The target is an Imm42 family immunity protein from Pseudomonadota.

Target sequence: MIIGDTSKIAVQLEYIIDLLSPSGMFNFIIDEELIPGKGTVTDLYTVITFLKTSLIEGKQRLKVNLITDIGNIPLSNLDFSDGGHESLIYLDLGELANRGQVFYLGFDGEEERLIFSLDNEETYQEKRYPRGTIEQLINSLPEPSNLRIIRKNQMITTTDVVY

Starting minibinder: SYNEIQAMKEFQKRLNKLAQPDYIPEDPRIRRFYKKLLENYILFLKAVIQIMKDNIGKLTPDQKEALKAFQAQLPQLEARLKEVEAIEQ

Computed backbone of the complex, before any changes:
Amino acid sequence: MIIGDTSKIAVQLEYIIDLLSPSGMFNFIIDEELIPGKGTVTDLYTVITFLKTSLIEGKQRLKVNLITDIGNIPLSNLDFSDGGHESLIYLDLGELANRGQVFYLGFDGEEERLIFSLDNEETYQEKRYPRGTIEQLINSLPEPSNLRIIRKNQMITTTDVVY
Amino acid sequence: SYNEIQAMKEFQKRLNKLAQPDYIPEDPRIRRFYKKLLENYILFLKAVIQIMKDNIGKLTPDQKEALKAFQAQLPQLEARLKEVEAIEQ
């Protein structure tokens, strides 16, 4: 399953089996690169739950505390050694962060700034999208409560979206 | 249930699509992305097979049948990857 635009930003999801936990594949697709890629198997419930929750809580934190948007502050002026800038939302990928993938979301007028590291925070890069692009992508992911593993006799189950 | 069977069939359809004899994009940029997707699915399927094998005593009969299906799909995907690589050479 691919959600979004693979030429800009999308998510690849495959939900296969429940042996110990709901196991599957979660990749961002950014500039036709798969992240984390490498055939990584993960708990899709945890990843989707943490990703959606961190977005909601991050937006609420910015609103409640009247935090000014990051704007056009250059990536080179940000110090991530202290957990990044207060104007950035940490996008929590759960166990996938242990693979060296760290993601932040910021706002600059009519744009969203996706700021991320693929090398365990040694280097950071940035992609810009129209405002709402990343938020709509994350919101369009299946609700974790709608994902369940159903075992029926000898049948193997994968992702089941309950409406 | 019906939904469990449909979800497993949808994953098998995606694997089968990647292994289809005439599913190699002609556009070099699209074909490059197709190759990355195929390589990732091969690695993912290998990881799933290994997890299932490491837990073989816990598998249901249906999970054992799925393991056989995944093992059969793997060489088809690998052969397709070689076809894509041959086009690039």

All structures and outcomes here are computed, not measured, with each effect found by comparing modelled interfaces.

## Phe11Trp/Phe44Glu

Judge the Phe11Trp/Phe44Glu variant: does predicted binding drop?

Result: Yes, steeply, so the starting design stays. Its Phe11, in helix 1, rests on target Glu14 and Ile16, while Phe44, in helix 2, covers those two plus Gly24, Met25, Gly39 and Val41. The variant cannot be placed reliably. A charge on this largely nonpolar patch is a plausible cause, though the bulkier tryptophan may contribute.

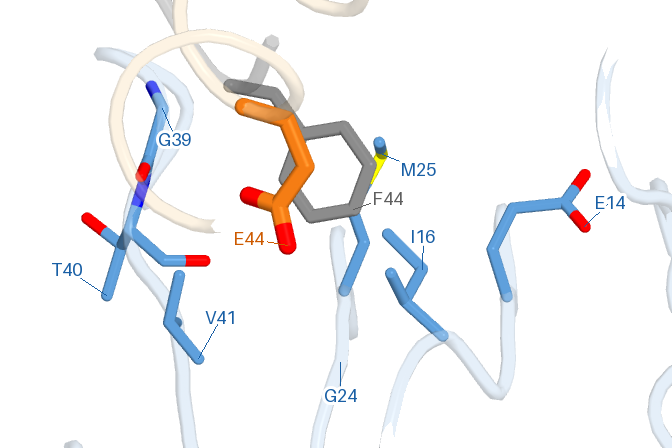
Phe44Glu near target Glu14, Ile16, Met25 and Val41, with the old side chain gray, the new one orange and target residues blue. The close-ups each come from a single predicted structure, whose polar contacts are dashed; only those that persist from model to model count as bonds in the text.

## Ala7Leu/Tyr41Pro

Is predicted binding gained or reduced with Ala7Leu/Tyr41Pro?

Result: Reduced. The binder's Leu7 reaches target Tyr15, but Pro41 gives up tyrosine's hydrogen bond and packing with target Glu14. Proline also tends to disrupt helices, so damage to helix 2 may outweigh the new contact.

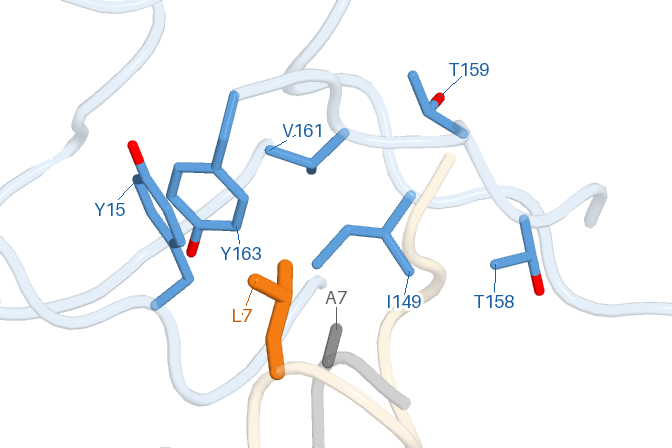
Ala7Leu near target Tyr15, Thr158 and Thr159.

## Phe33Lys/Leu59Trp

How is modelled binding affected by Phe33Lys/Leu59Trp?

Result: Negatively. In helix 2, Lys33 forms a salt bridge with target Glu32 but loses phenylalanine's packing against target Thr6 and Ile29. Trp59, in a binder loop, settles on target Ile17 and Leu19, and the binder shifts. The new contacts apparently fail to compensate.

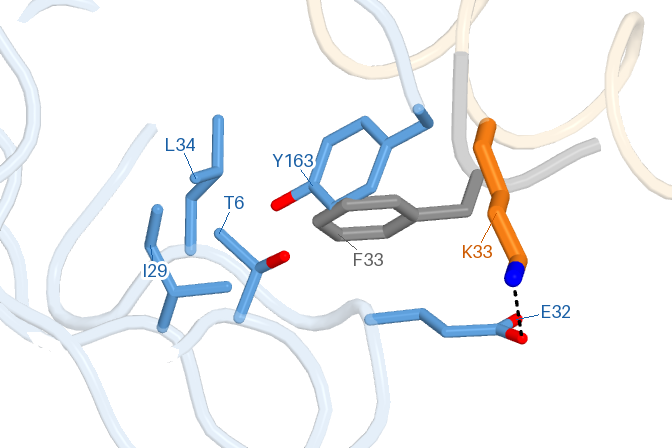
Phe33Lys near target Thr6, Ile29 and Glu32.

## Asn40Glu/Asp62Asn

Suppose Asn40Glu/Asp62Asn were present. Would predicted binding be poorer?

Result: No, better, and this variant becomes the incumbent. The binder's Asn40 lay against target Leu34 and Gly37. In a shifted pose, Glu40 keeps both, adds target Met25, and hydrogen-bonds to target Asn27 and the backbone of Lys38 and Gly39. A longer side chain ending in a carboxylate seems well suited to these donors. Binder position 62 has no lasting contact either way, so Glu40 is the likelier contributor, though it is not tested alone.

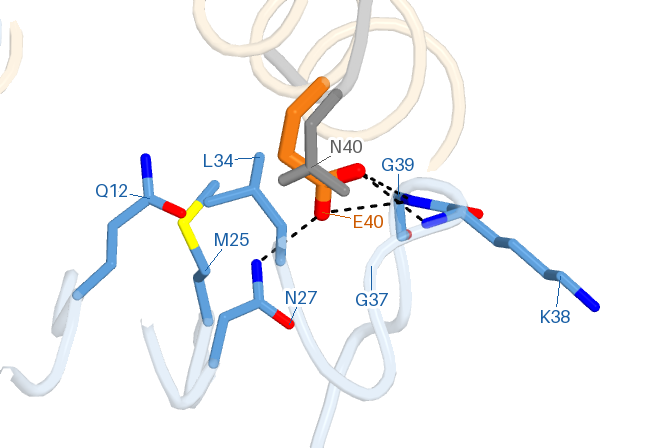
Asn40Glu near target Asn27, Lys38 and Gly39.

## Met8Arg

Does Met8Arg hurt predicted binding?

Result: No, it helps, and is carried forward. Met8, in helix 1, only grazed target Tyr15 and Ile16, and Arg8 holds no consistent contact here. The benefit may come from the binder repositioning: its Tyr41 meets target Ile156, its Leu59 meets target Leu19, and its Gln63 hydrogen-bonds to the target's Asp18 backbone, although some helix 1 contacts disappear.

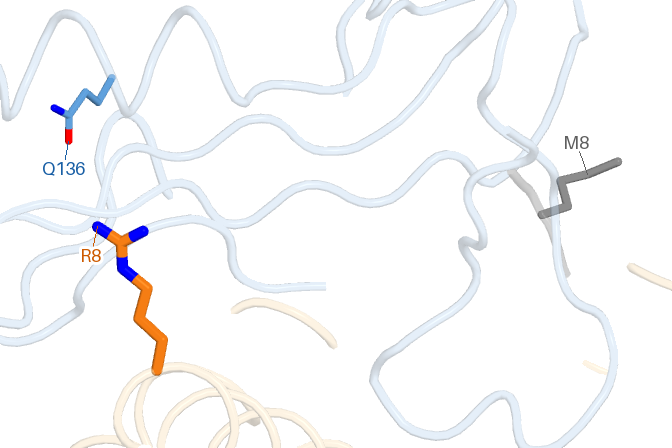
Met8Arg near target Gln136, with the old binder overlaid on the new pose.

## Glu40Tyr/Tyr41Trp

How does Glu40Tyr/Tyr41Trp compare with the incumbent in predicted affinity?

Result: It falls far short. The binder's Tyr40 still lies against target Leu34 and Gly37 but makes none of glutamate's hydrogen bonds. Trp41 spreads over target Glu14, Ile16, Met25 and Ile156, while binder Phe44, Val48 and Ile51 each lose packing. Both the missing bonds and the added bulk may matter.

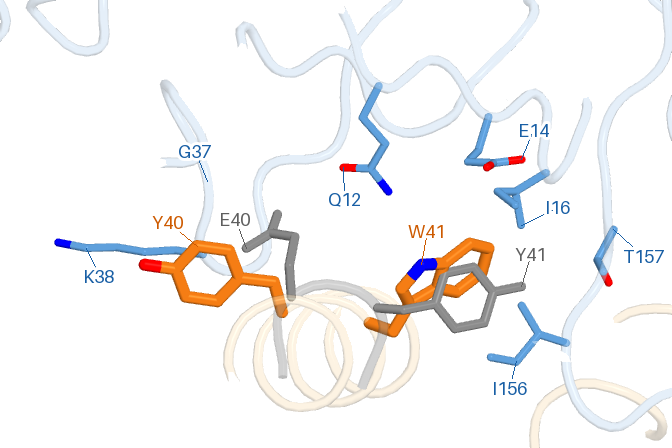
Glu40Tyr/Tyr41Trp near target Glu14, Ile16, Gly37 and Lys38.

## Ile51Ala/Phe70Ile

Judge the Ile51Ala/Phe70Ile variant: does modelled binding drop?

Result: Yes, it drops. In helix 2, Ala51 no longer reaches target Val41. In helix 3, Ile70 keeps target Ile16 and adds Ile156, but other contacts from that helix vanish. Shrinking two hydrophobic side chains probably loosens the fit.

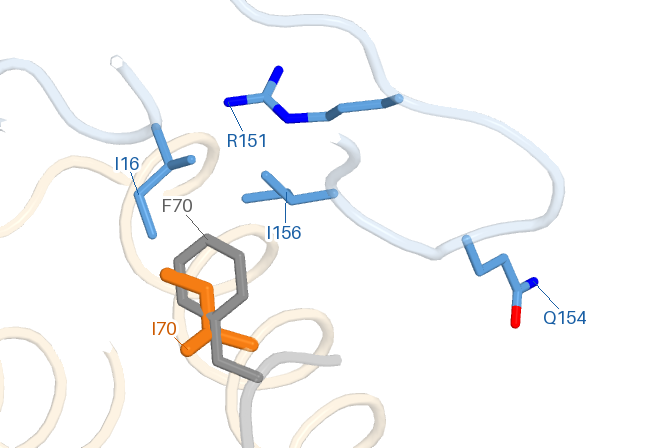
Phe70Ile near target Ile16 and Ile156.

## Phe44Arg

Is predicted binding gained or reduced with Phe44Arg?

Result: Greatly reduced. The binder's Arg44 gains a salt bridge to target Glu14 and hydrogen bonds to target Thr159 and the Tyr15 backbone, yet abandons target Gly24, Gly39 and Val41. With the earlier glutamate variant, this suggests the patch prefers a nonpolar ring to either charge.

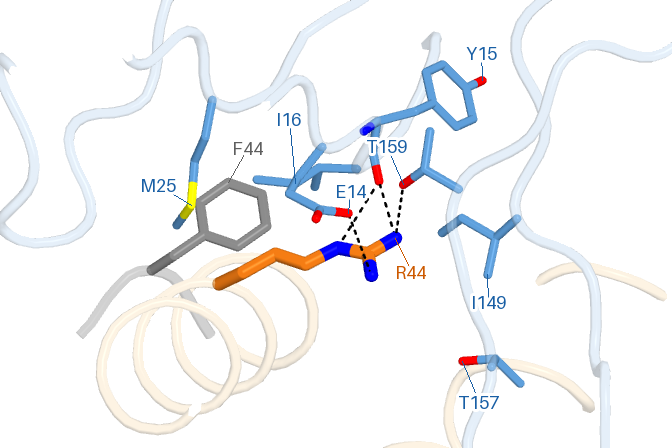
Phe44Arg near target Glu14, Tyr15, Ile16 and Thr159.

## Ala69Thr

How is predicted binding affected by Ala69Thr?

Result: Hardly at all, and the incumbent stays. Neither side chain at this helix 3 position keeps contact with the target, which probably explains the tolerance.

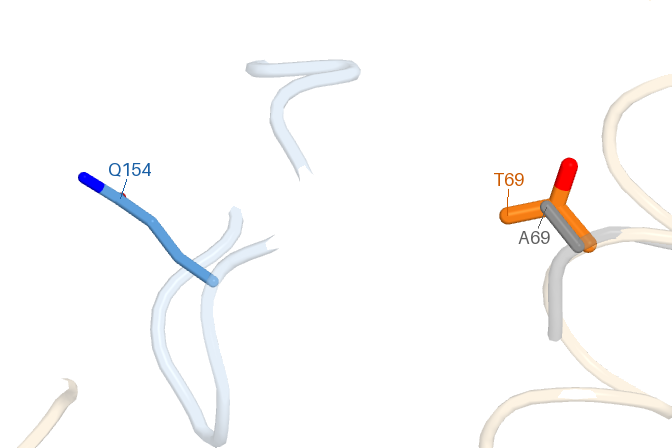
Ala69Thr near target Gln154.

## Leu15Trp/Pro21Tyr

Suppose Leu15Trp/Pro21Tyr were present. Would modelled binding be poorer?

Result: No, about as good, and the changes are not kept. In helix 1, Trp15 retains target Ile2 but loses Thr6. Tyr21, in a binder loop, drops proline's contact with target Met155. New packing by binder Asn16 on target Met1 and binder Tyr41 on target Glu14 may offset this.

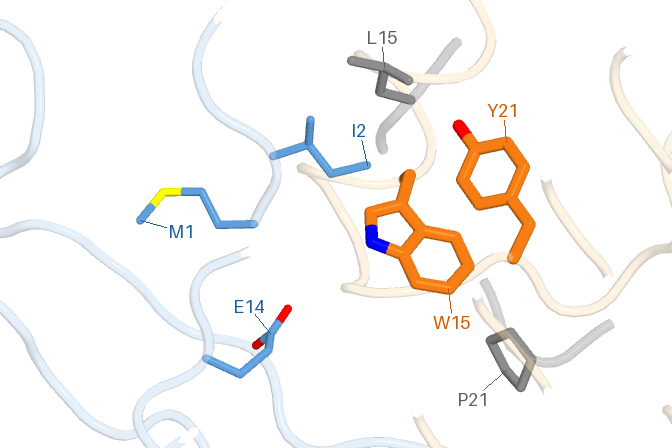
Leu15Trp/Pro21Tyr near target Met1, Ile2 and Glu14, with the old binder overlaid on the new pose.

## Asp22Gln/Ile30Ala

Does Asp22Gln/Ile30Ala hurt predicted binding?

Result: No, it helps, giving a new incumbent. Neither position, in a binder loop and helix 2 respectively, touches the target consistently before or after, so any effect appears indirect. The binder shifts: its Asn3 hydrogen-bonds to the target's Asn146 backbone and its Glu4 packs against target Tyr15 and Ile17, while contacts with target Gln154, Met155 and Ile156 are lost.

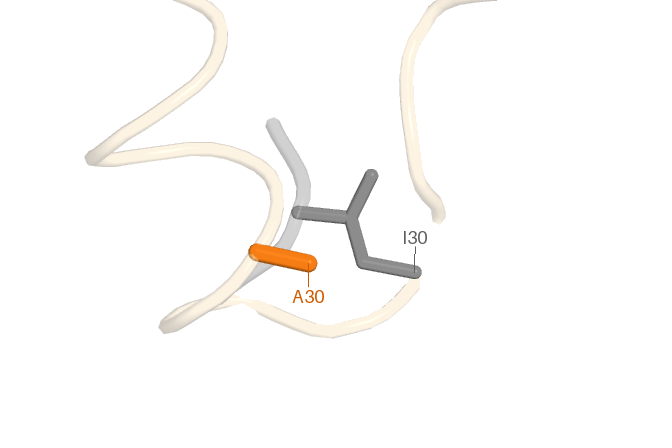
Ile30Ala, with the old binder overlaid on the new pose and no target residue close enough to draw.

## Ser1Gly/Phe11Leu

How does Ser1Gly/Phe11Leu compare with the incumbent in expected affinity?

Result: It falls short. The binder's Ser1 only brushed the target, and Gly1 has no stable contact. Leu11 loses phenylalanine's hold on target Glu14 and Ile16, perhaps because it is too small. The pose moves, and binder Asn3 loses its hydrogen bond.

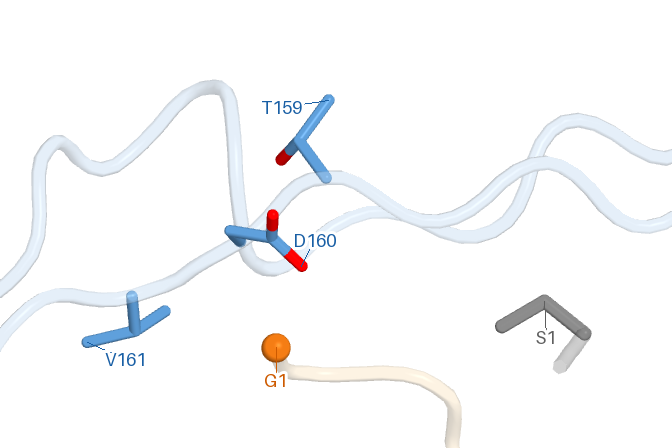
Ser1Gly near target Thr159, Asp160 and Val161, with the old binder overlaid on the new pose.

## Phe11Tyr/Arg14Lys

Judge the Phe11Tyr/Arg14Lys variant: does predicted binding drop?

Result: Yes, it drops. The binder's Tyr11 hydrogen-bonds to target Glu14 but leaves Ile16 for Met1 and Thr158. Its Lys14 touches target Ile2 and lacks arginine's salt bridge to target Glu14. Even these conservative changes rearrange helix 1, and a new salt bridge from binder Arg8 to target Asp160 apparently cannot repay the losses.

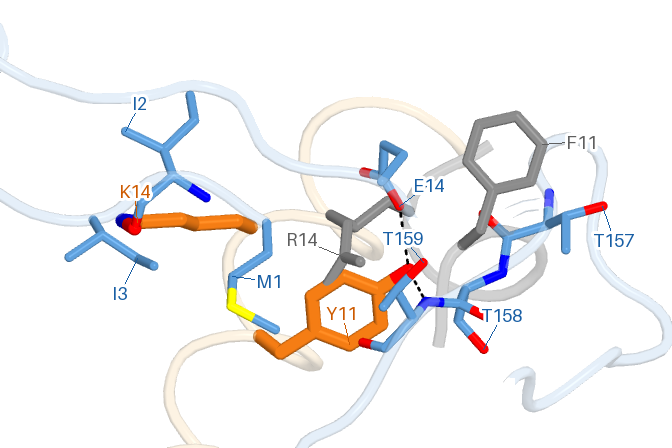
Phe11Tyr/Arg14Lys near target Met1, Ile2, Glu14 and Thr158, with the old binder overlaid on the new pose.

## Arg8Leu/Leu43Glu

Is modelled binding gained or reduced with Arg8Leu/Leu43Glu?

Result: Reduced. In the incumbent, Arg8 now hydrogen-bonds to the target's Ile16 backbone, which leucine's side chain cannot do. In helix 2, Leu43 packed against target Lys38, whereas Glu43 only skims it and forms no salt bridge despite the opposite charge. Either loss could be responsible.

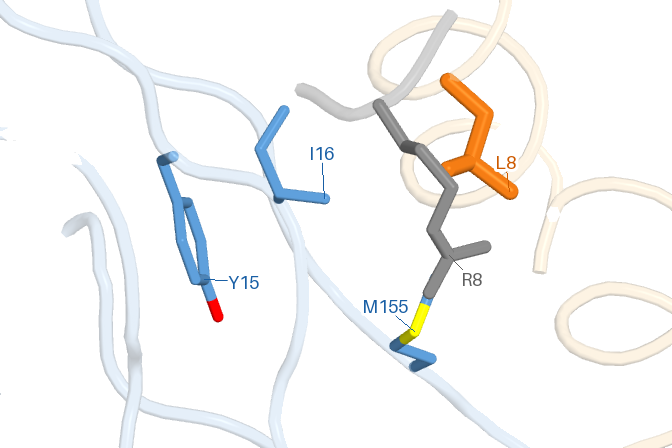
Arg8Leu near target Tyr15, Ile16 and Met155.

## Lys9Arg/Gln12Leu

How is predicted binding affected by Lys9Arg/Gln12Leu?

Result: Very little, so the incumbent stands. Both helix 1 positions lack lasting target contacts before and after, presumably leaving the interface indifferent to them.

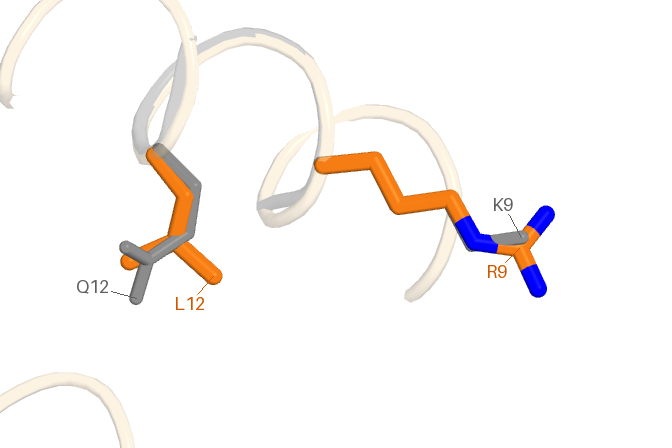
Lys9Arg/Gln12Leu, with no target residue close enough to draw.

## Arg8Gln/Tyr41Met

Suppose Arg8Gln/Tyr41Met were present. Would predicted binding be poorer?

Result: Yes, poorer. The binder's Gln8 preserves the hydrogen bond to the target's Ile16 backbone. Its Met41 keeps target Met25 but loses tyrosine's packing and hydrogen bond with target Glu14. That makes position 41 the likelier cause, although removing arginine's charge may also count.

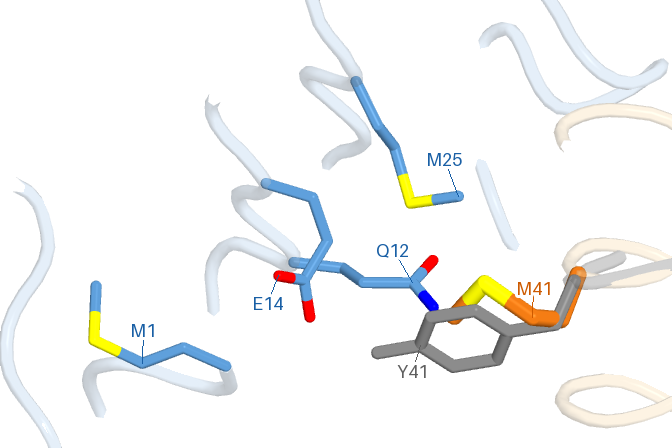
Tyr41Met near target Glu14 and Met25.

## What this target wants

The best design carries Met8Arg/Asp22Gln/Ile30Ala/Asn40Glu/Asp62Asn. It is predicted to bind far better than the start, with a confidently modelled interface.

Final sequence: SYNEIQARKEFQKRLNKLAQPQYIPEDPRARRFYKKLLEEYILFLKAVIQIMKDNIGKLTPNQKEALKAFQAQLPQLEARLKEVEAIEQ

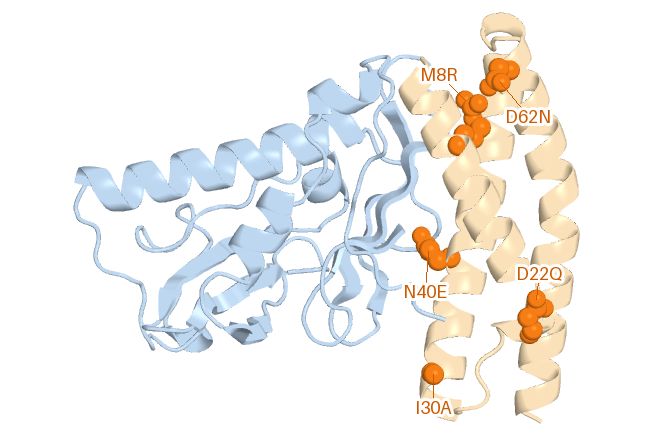
The final complex, with the target pale blue, the binder pale orange and side chains that differ from the start as orange spheres.

The predictions favor a hydrophobic center, with binder Phe44 covering target Ile16, Met25 and Val41, supported by binder Phe11, Val48, Ile51 and Phe70. Around it they favor well-placed polar groups: binder Glu40 bonding to target Asn27 and the Lys38 and Gly39 backbone, and binder Tyr41 and Arg14 engaging target Glu14. Arginine is the preferred residue among those tried at binder position 8. At the edges, binder Phe33 on target Ile29 and binder Leu43 on target Lys38 appear worth keeping.

The predictions argue against a charge at binder position 44, bulky replacements at 40 and 41 together, proline at 41, and trading nonpolar packing for a salt bridge. Most of this evidence comes from paired changes, with only positions 8, 44 and 69 tested alone. Binder positions 9, 12 and 69 look tolerant, but other residues without target contacts may still matter by shifting the pose.